Point mutations in an antibody Fv designed against a Parcubacteria bis(5'-nucleosyl)-tetraphosphatase

The starting design was an antibody Fv that sat across strands, loops and helices of its target, the asymmetrical bis(5'-nucleosyl)-tetraphosphatase of the Parcubacteria group. All structures and binding outcomes were computed, not measured.

Target sequence: MKVKSCGIIPVLKQNNKIKFLLIQHQAGHWAFPKGGVEQGETEAETAKRELREETGIKDFKTLNDIYFTEKYSFEKDGKKYDKMVRYFLAWVRNSEVKLLKSELQNYRWLEYAEAIKLITYEDAKNILRQVNKYLIQ

Starting design: VH: QVQLVQSGAEVKKPGASVKVSCKASGYTFTEYPIEWVRQAPRQGLEWMGEIEPYEGIIRLNQKFKDRVTMTRDTSTSTVYMELSSLRSEDTAVYYCARRTTEIDLLYWGQGTLVTVSS VL: DIVMTQTPLSLSVTPGQPASISCRSSQSLVHLDGVSSLYWYLHKPGQPPQLLIYEASNRASGVPDRFSGSGSGTDFTLKISRVEAEDVGVYYCMQNLQRQRTFGGGTKVEIK

This is the structural model for those sequences.
């Protein structure tokens, strides 16, 4: 069974420092904003919708032609899934966030060194490593 | 403060199944996956897989994909690992373990000896 | 699928003397940011494994400073500057560069 999620990693440049937005799910783990693709949506449309819904961020500029992908298999309720998560990047103008409290409990704007330590799962850490390498080159 | 307490030792015959429990305390149960590692006599440590307890998402070592299932009960903060079609080489001590955001396999249960013999 | 090869298989060490354990991986364990996904554990019979070193060179909380880890790429070393009686057990390296963690075959350390 194949499952696809898409998200945007929001990036803020402040005083020559790059910060990433991490969100904390109600479950307790830290990750990037993302969600499932809905019928009739492109990946980019899904990512923009999820960013808006989860964080309230509406004023952002996506970086064209760049994305990062994680793929993995998992099982749930006795069924096997192949999951892909695709992340786009976006520059945001400011640090304002209004969380979707039904799903999320907290957020942090962090520089790479702190962000990499806070992300709960290795797959998302690997995404951040790729994103950071792209941004500092 | 983080504590993982496992069920007691089991003796099984070849072809049977075994279900080992791991009860977590001292943290928010849904925040971290629980991983499973075994150590057979005279063998090394072997990672078996993990369960993410919020959604019940399971990721397995391919060696075990057809024989291992994992479940959780969030009301008791307990995960279960079930290994089916047991063979003599499955005789091992089975451990549950938990990571932090920075450090993998840091907190360990006390271990559960599973003996498979005819 | 990353194979971890430890040497030696066993060590017999006079108390107070140094010990050195090698771990070699079948591919580089270094992430894009330069951090090595290499861990060292001590496993004593009747006890769960104990973390000693994470990310190749960082000592875990409560681990004595006589333990040190080094290496990068595919070659890693755990050193015990002065072996004590409590250091007896089987030492394992582990990688988590991949989701499927793999361990080395172990190195048994005994007091002579």
């Amino acid at each position: 069974m194949k499952v696809k999620s898409c998200g945007i990693i929001p990036v803020l440049k402040q005083n020559n420092k790059i910060k990433f937005l991490l969100i904390q799910h109600q479950a307790g783990h830290w990750a990037f904003p993302k969600g499932g693709v809905e019928q009739g949506e492109t990946e980019a449309e899904t990512a923009k919708r999820e960013l808006r819904e989860e964080t309230g961020i509406k004023d952002f500029k996506t970086l064209n032609d760049i994305y990062f992908t994680e793929k993995y298999s998992f099982e749930k309720d006795g069924k096997k899934y192949d999951k892909m998560v695709r992340y786009f990047l976006a520059w945001v103008r400011n640090s304002e966030v209004k969380l979707l409290k039904s799903e999320l409990q907290n957020y942090r704007w962090l520089e790479y060194a702190e962000a990499i330590k806070l992300i709960t799962y290795e797959d998302a850490k690997n995404i951040l490593r790729q994103v950071n390498k792209y941004l500092i080159q | 403060q983080v504590q993982l307490v496992q069920s007691g030792a089991e003796v099984k015959k070849p072809g049977a199944s075994v279900k080992v429990s791991c009860k977590a305390s001292g943290y928010t149960f849904t925040e971290y996956p629980i991983e499973w590692v075994r150590q057979a006599p005279r063998q090394g440590l072997e990672w078996m897989g993990e369960i993410e307890p919020y959604e019940g998402i399971i990721r397995l070592n391919q060696k075990f994909k057809d024989r291992v299932t994992m479940t959780r009960d969030t009301s008791t903060s307990t995960v279960y690992m079930e290994l089916s079609s047991l063979r003599s080489e499955d005789t091992a001590v089975y451990y549950c373990a938990r990571r932090t955001t920075e450090i993998d396999l840091l907190y360990w249960g006390q271990g559960t000896l599973v003996t498979v013999s005819s | 699928d990353i194979v971890m090869t430890q040497t030696p298989l066993s060590l017999s060490v006079t108390p107070g003397q140094p010990a050195s354990i090698s771990c070699r991986s079948s591919q580089s364990l270094v992430h894009l940011d330069g951090v090595s996904s290499l861990y060292w554990y001590l496993h004593k019979p009747g006890q769960p494994p104990q973390l000693l070193i994470y990310e190749a060179s960082n000592r875990a909380s409560g681990v004595p400073d006589r333990f040190s880890g080094s290496g990068s790429g595919t070659d890693f070393t755990l050193k015990i500057s002065r072996v004590e009686a409590e250091d007896v057990g089987v030492y394992y390296c582990m990688q988590n560069l991949q989701r499927q963690r793999t361990f080395g075959g172990g190195t048994k350390v005994e007091i002579k």

Binder residues are marked HC (heavy chain) or LC (light chain), and unmarked residues belong to the target. Numbering is sequential along each chain.

CDR-H1 lay against Ala27, Gly28, Thr120 and Tyr121, while CDR-H2 ran along the strand bearing Tyr72, Phe74 and Glu75. CDR-H3 met Lys117, Leu118, Glu122 and Lys125. CDR-L1 covered the helical surface around Arg129, and both chains reached Asp123. Each trial was made from, and compared with, the best design so far, termed the parent sequence.

Trial 1. The predicted outcome for HC Ile58 to Thr, relative to the parent sequence, was a loss of binding. This CDR-H2 position kept its backbone-to-backbone hydrogen bond with Glu75, but threonine no longer packed against that residue. The larger, nonpolar isoleucine probably added useful surface contact, and it was retained.

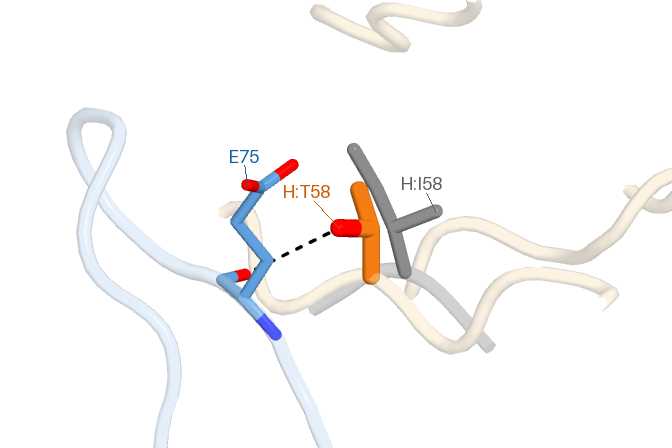
HC Ile58 to Thr beside Glu75, with the old side chain in gray, the new one in orange and the target in blue. Only one of the repeated predictions is pictured each time, with dashes for its possible hydrogen bonds; the discussion ignores those that don't recur across predictions.

Trial 2. For LC Asp33 to Trp, the prediction was a large loss of affinity. The aspartate had formed a hydrogen bond with Tyr112 and a salt bridge with Arg129, resting against both. The variant could not be placed reliably, so its contacts were unknown. Exchanging a small anion for a bulky neutral ring plausibly removed a CDR-L1 anchor.

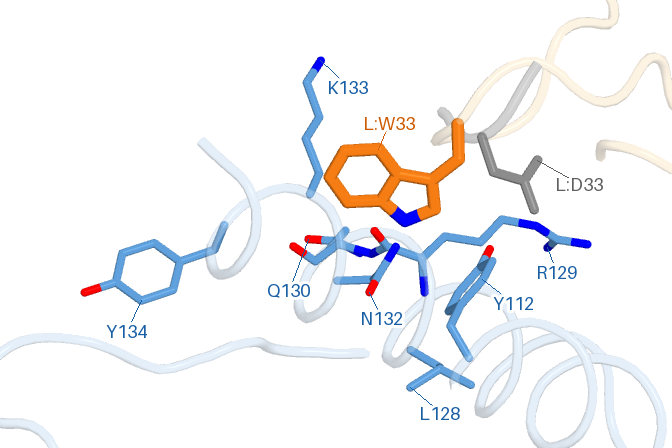
LC Asp33 to Trp, overlaid on the parent pose near Tyr112, Arg129, Gln130 and Lys133.

Trial 3. HC Thr101 to Asp yielded a much looser predicted binder. In CDR-H3, threonine had hydrogen-bonded to the Lys117 backbone, contacted Leu118 and bonded to Lys125 through its own backbone. No dependable pose emerged with aspartate. A carboxylate cannot donate a hydrogen bond as a hydroxyl can, and may have been poorly tolerated near backbone carbonyls.

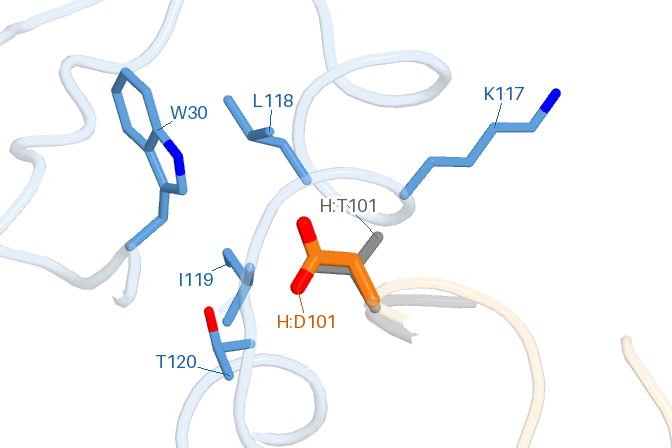
HC Thr101 to Asp, overlaid on the parent pose near Trp30 and Lys117 through Thr120.

Trial 4. The LC Leu32 to Gln variant behaved in the model as a severely compromised binder. Leucine had lain against the helical residues Arg129 and Gln130, whereas the variant's position on the target was uncertain. The carbon stems of those polar residues may favor a nonpolar partner over an amide.

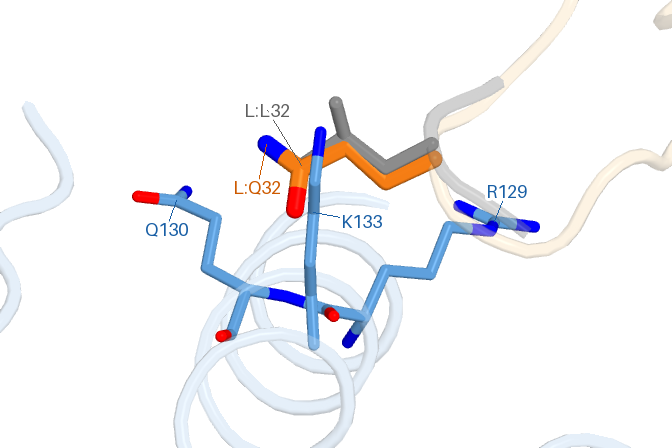
LC Leu32 to Gln, overlaid on the parent pose with Arg129, Gln130 and Lys133.

Trial 5. Against the parent sequence, the computed outcome for HC Thr101 to Gln was a loss. Glutamine preserved the Leu118 packing and the backbone bond to Lys125, but hydrogen-bonded to the backbone of Leu118 instead of Lys117. HC Arg99 also came near the similarly charged Lys125. The longer side chain may have fitted less comfortably, although the contacts did not establish a cause.

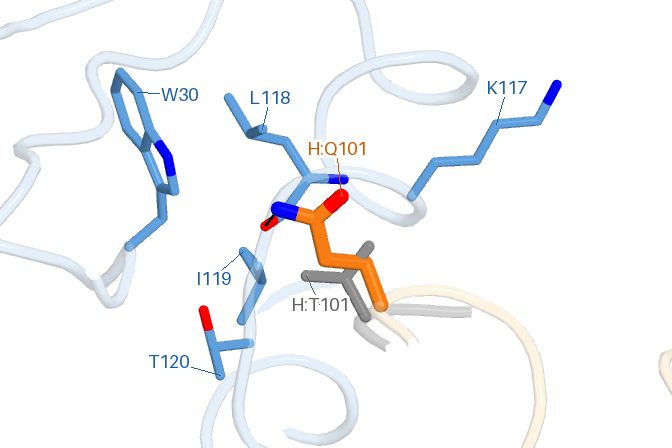
HC Thr101 to Gln with Trp30, Lys117, Leu118, Ile119 and Thr120.

Trial 6. For HC Pro33 to Ile, a loss of affinity was predicted. Both residues touched Tyr121, but three other interactions disappeared: the backbone bond from HC Glu31 to Ala27, the packing of HC Tyr32 against Thr120, and the bond from HC Thr101 to the Lys117 backbone. Proline's rigid ring probably held CDR-H1 in a shape that supported its neighbors.

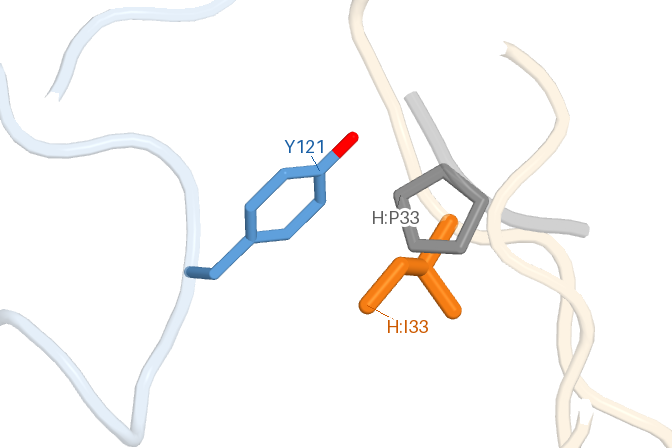
HC Pro33 to Ile beside Tyr121.

Trial 7. LC Arg99 to Tyr yielded a tighter predicted binder. The CDR-L3 arginine had formed a salt bridge with Asp123, while tyrosine made no persistent target contact, so the contacts did not explain the gain. One possibility was that a second arginine was unhelpful where HC Arg59 already paired with Asp123. The mutation entered the parent sequence.

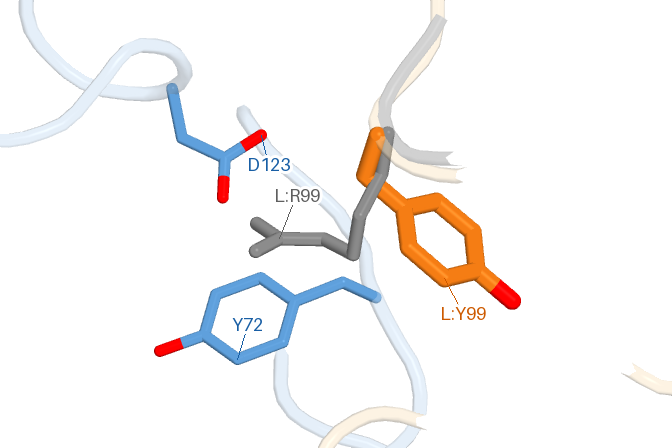
LC Arg99 to Tyr with Tyr72 and Asp123.

Trial 8. The HC Glu52 to Trp variant was modelled as roughly equivalent to the parent sequence. Tryptophan kept this CDR-H2 position against Tyr121 and also reached Tyr72, while HC Glu55 gained a backbone hydrogen bond to Lys76. The added contacts brought no clear benefit, and the mutation was not kept.

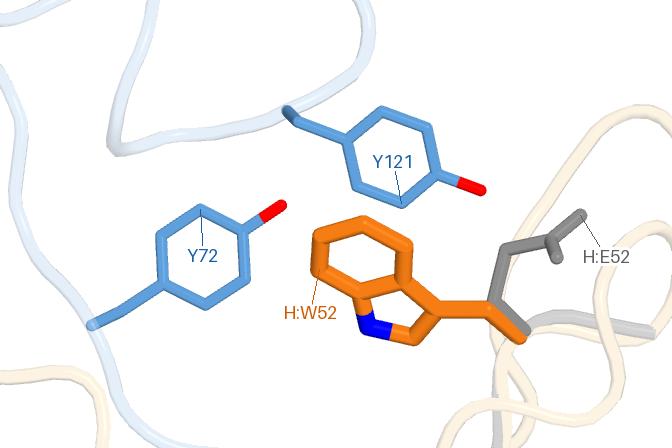
HC Glu52 to Trp with Tyr72 and Tyr121.

Trial 9. The predicted binding outcome for HC Thr101 to Asn was a gain over the parent sequence. Asparagine retained the parent's contacts with Leu118 and Ile119 and its backbone bond to Lys125. It hydrogen-bonded to the backbone of Leu118 in place of Lys117, and added both packing and a hydrogen bond with Thr120. A neutral amide one carbon shorter than glutamine apparently suited this segment. The mutation was carried forward alongside LC Tyr99.

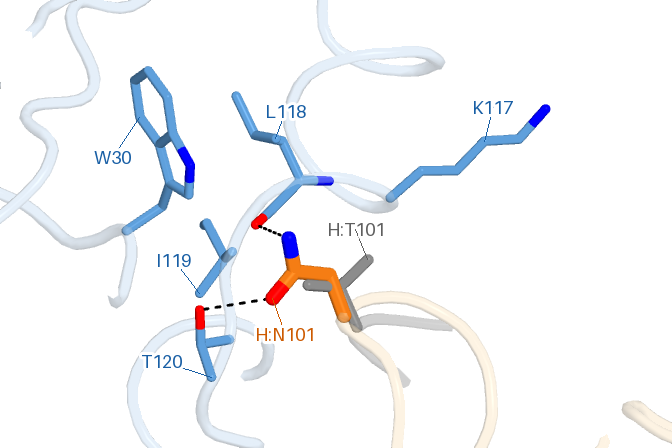
HC Thr101 to Asn with Trp30, Lys117, Leu118, Ile119 and Thr120.

Trial 10. For HC Pro33 to Arg, the computed result was a large drop in affinity. Proline had rested on Tyr121, and the variant gave no trustworthy binding geometry. As with isoleucine, the loop may have lost a useful constraint, here compounded by a long, charged side chain.

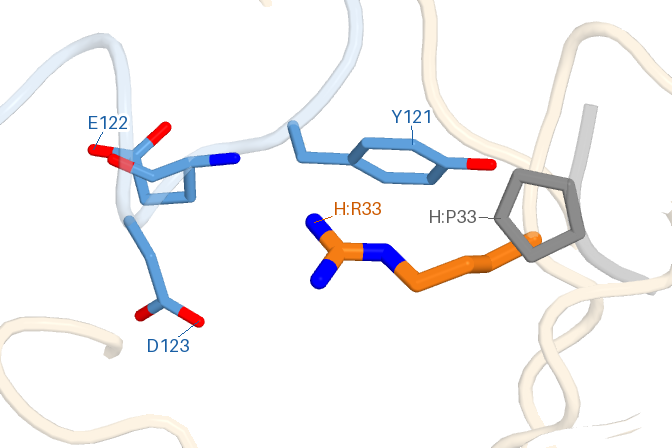
HC Pro33 to Arg, overlaid on the parent pose with Tyr121, Glu122 and Asp123.

Trial 11. HC Glu55 to Leu produced a looser binder in the prediction. In the current parent sequence, this CDR-H2 glutamate formed a salt bridge with Lys76, which leucine only grazed. HC Asn101 also lost its packing against Ile119 and Thr120. The charge pair may therefore have helped seat the wider interface.

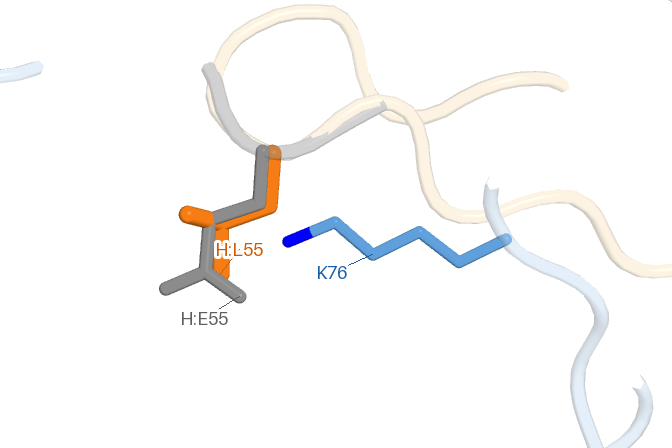
HC Glu55 to Leu beside Lys76.

Trial 12. The HC Glu55 to Asp variant behaved as a compromised binder in the model. Although the charge was conserved, the Lys76 salt bridge gave way to a hydrogen bond from the binder's backbone. HC Ile57 gained contact with Lys76 and HC Arg99 was no longer close to Lys125, but HC Asn101 again lost its Ile119 and Thr120 packing. Together with the leucine result, this suggested that glutamate's reach mattered as well as its charge.

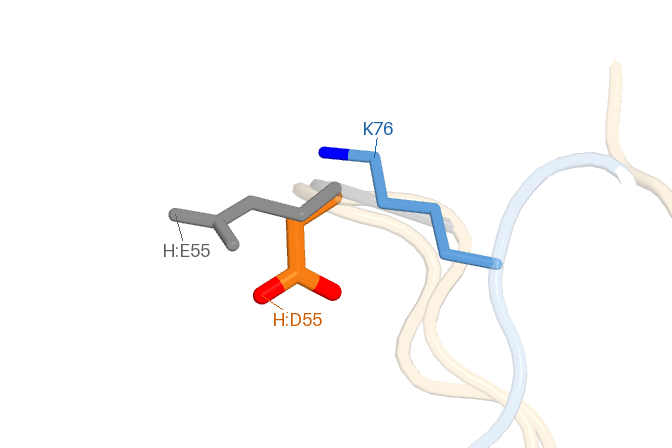
HC Glu55 to Asp beside Lys76.

Trial 13. Compared with the parent sequence, HC Ile57 to Glu was predicted to make little difference. Glutamate lay against Phe74 as isoleucine had, and HC Glu55 gained a backbone hydrogen bond to Lys76. Glutamate's methylene groups perhaps sufficed to contact the ring. The parent sequence was unchanged.

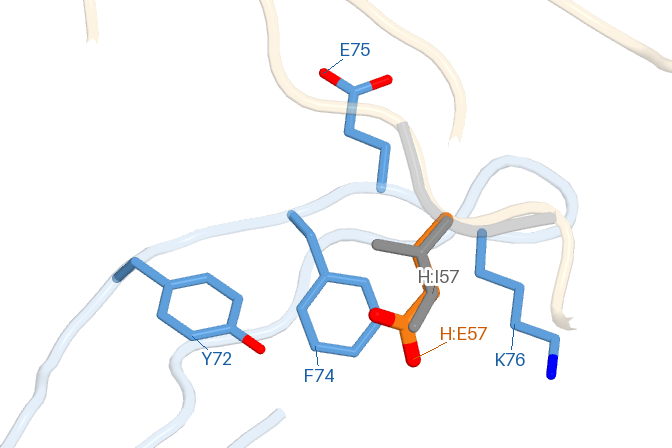
HC Ile57 to Glu with Tyr72, Phe74, Glu75 and Lys76.

Trial 14. For HC Asn101 to Asp, the predicted outcome was a large loss of affinity. Asparagine had hydrogen-bonded to Thr120 and the Leu118 backbone, whereas the variant could not be positioned with confidence. The two side chains are almost the same size, so the added charge or the missing hydrogen-bond donor was the likely cause, consistent with trial 3.

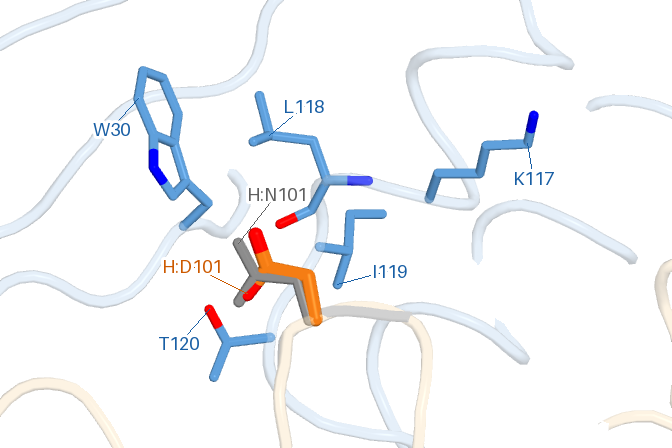
HC Asn101 to Asp, overlaid on the parent pose near Trp30 and Lys117 through Thr120.

Trial 15. HC Arg59 to Asn yielded a far looser modelled binder. This CDR-H2 arginine had lain against Tyr72 and Phe74 while forming a salt bridge with Asp123. The variant's placement was unresolved, but a short, neutral side chain could probably neither span the aromatic surface nor replace the charge pair.

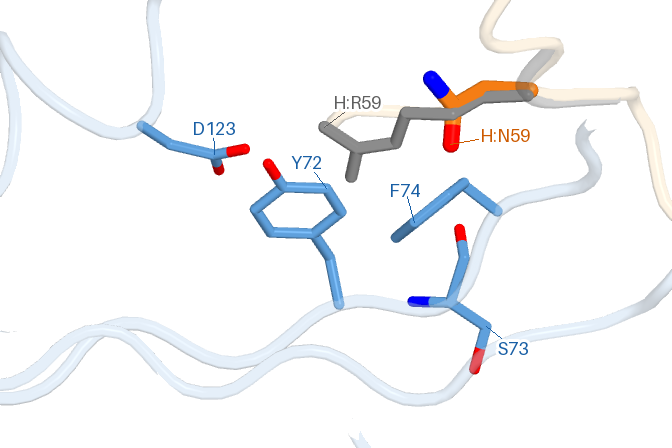
HC Arg59 to Asn, overlaid on the parent pose with Tyr72, Ser73, Phe74 and Asp123.

Trial 16. The HC Tyr32 to Leu variant was predicted to bind about as well as the parent sequence. Tyrosine had packed against Thr120, which leucine scarcely reached, and HC Arg99 lost its packing against Glu122. Neither contact appeared essential, and the mutation was not adopted.

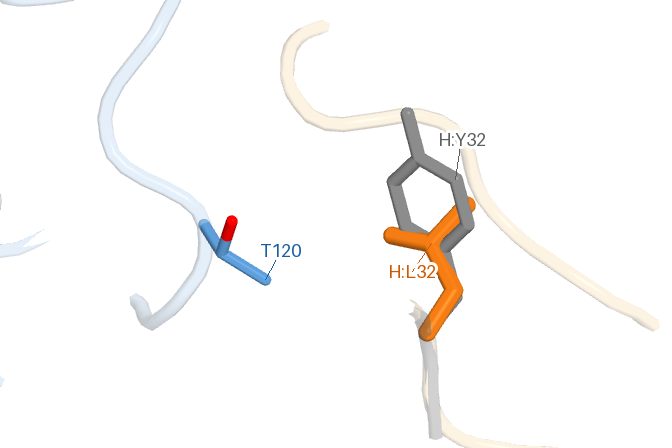
HC Tyr32 to Leu beside Thr120.

Trial 17. The computed binding outcome for LC His31 to Asp was a large loss relative to the parent sequence. Aspartate kept histidine's contact with Arg129 and added a salt bridge to it. Elsewhere, the bridge from HC Glu55 to Lys76 disappeared, and HC Arg99 lost both its Glu122 packing and its proximity to Lys125. A second carboxylate near LC Asp33 may have shifted the Fv, though the contacts did not fully account for the size of the loss.

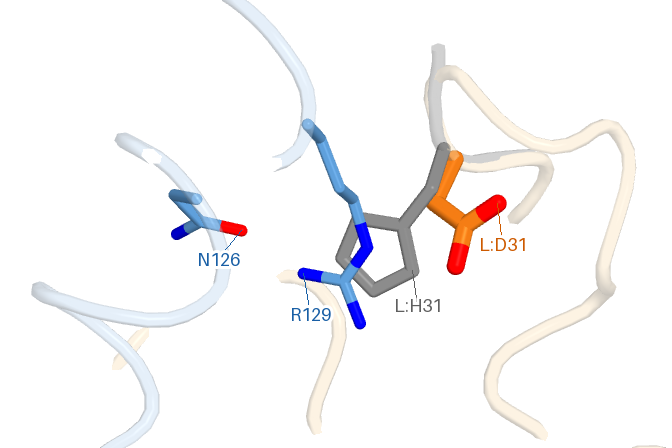
LC His31 to Asp with Asn126 and Arg129.

The best design overall came from trial 9 and combined LC Arg99 to Tyr with HC Thr101 to Asn. It was predicted to bind far better than the starting design, and its interface was modelled with confidence.

Final design: VH: QVQLVQSGAEVKKPGASVKVSCKASGYTFTEYPIEWVRQAPRQGLEWMGEIEPYEGIIRLNQKFKDRVTMTRDTSTSTVYMELSSLRSEDTAVYYCARRTNEIDLLYWGQGTLVTVSS VL: DIVMTQTPLSLSVTPGQPASISCRSSQSLVHLDGVSSLYWYLHKPGQPPQLLIYEASNRASGVPDRFSGSGSGTDFTLKISRVEAEDVGVYYCMQNLQYQRTFGGGTKVEIK

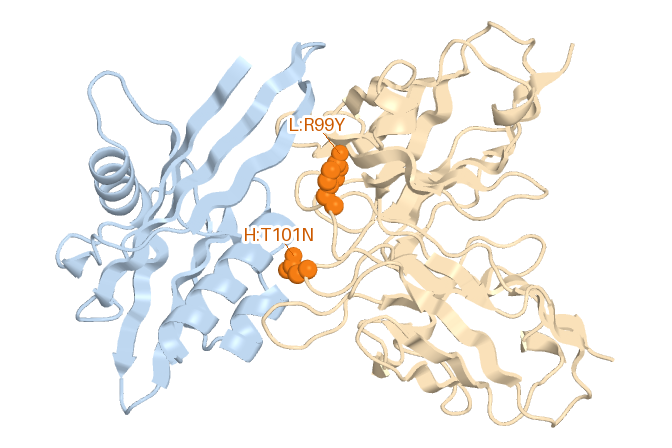
The final complex, with the target in pale blue, the binder in pale orange and the HC Asn101 and LC Tyr99 side chains as orange spheres.

Against this target, the predictions favored a compact, neutral hydrogen-bond donor at HC 101, with asparagine best matching Leu118 through Thr120. They also favored three well-placed charges: HC Arg59 for Asp123 and the adjacent aromatic rings, HC Glu55 with enough length to reach Lys76, and LC Asp33 for Arg129 and Tyr112. Nonpolar side chains were preferred at LC Leu32 and HC Ile58, proline at HC 33, and tyrosine over arginine at LC 99. HC 32, 52 and 57 each tolerated the one substitution tried. The predictions argued against aspartate at HC 101 or LC 31, the longer glutamine at HC 101, and replacing any of the three favored charged residues. An extra contact, even a salt bridge, did not by itself improve predicted binding.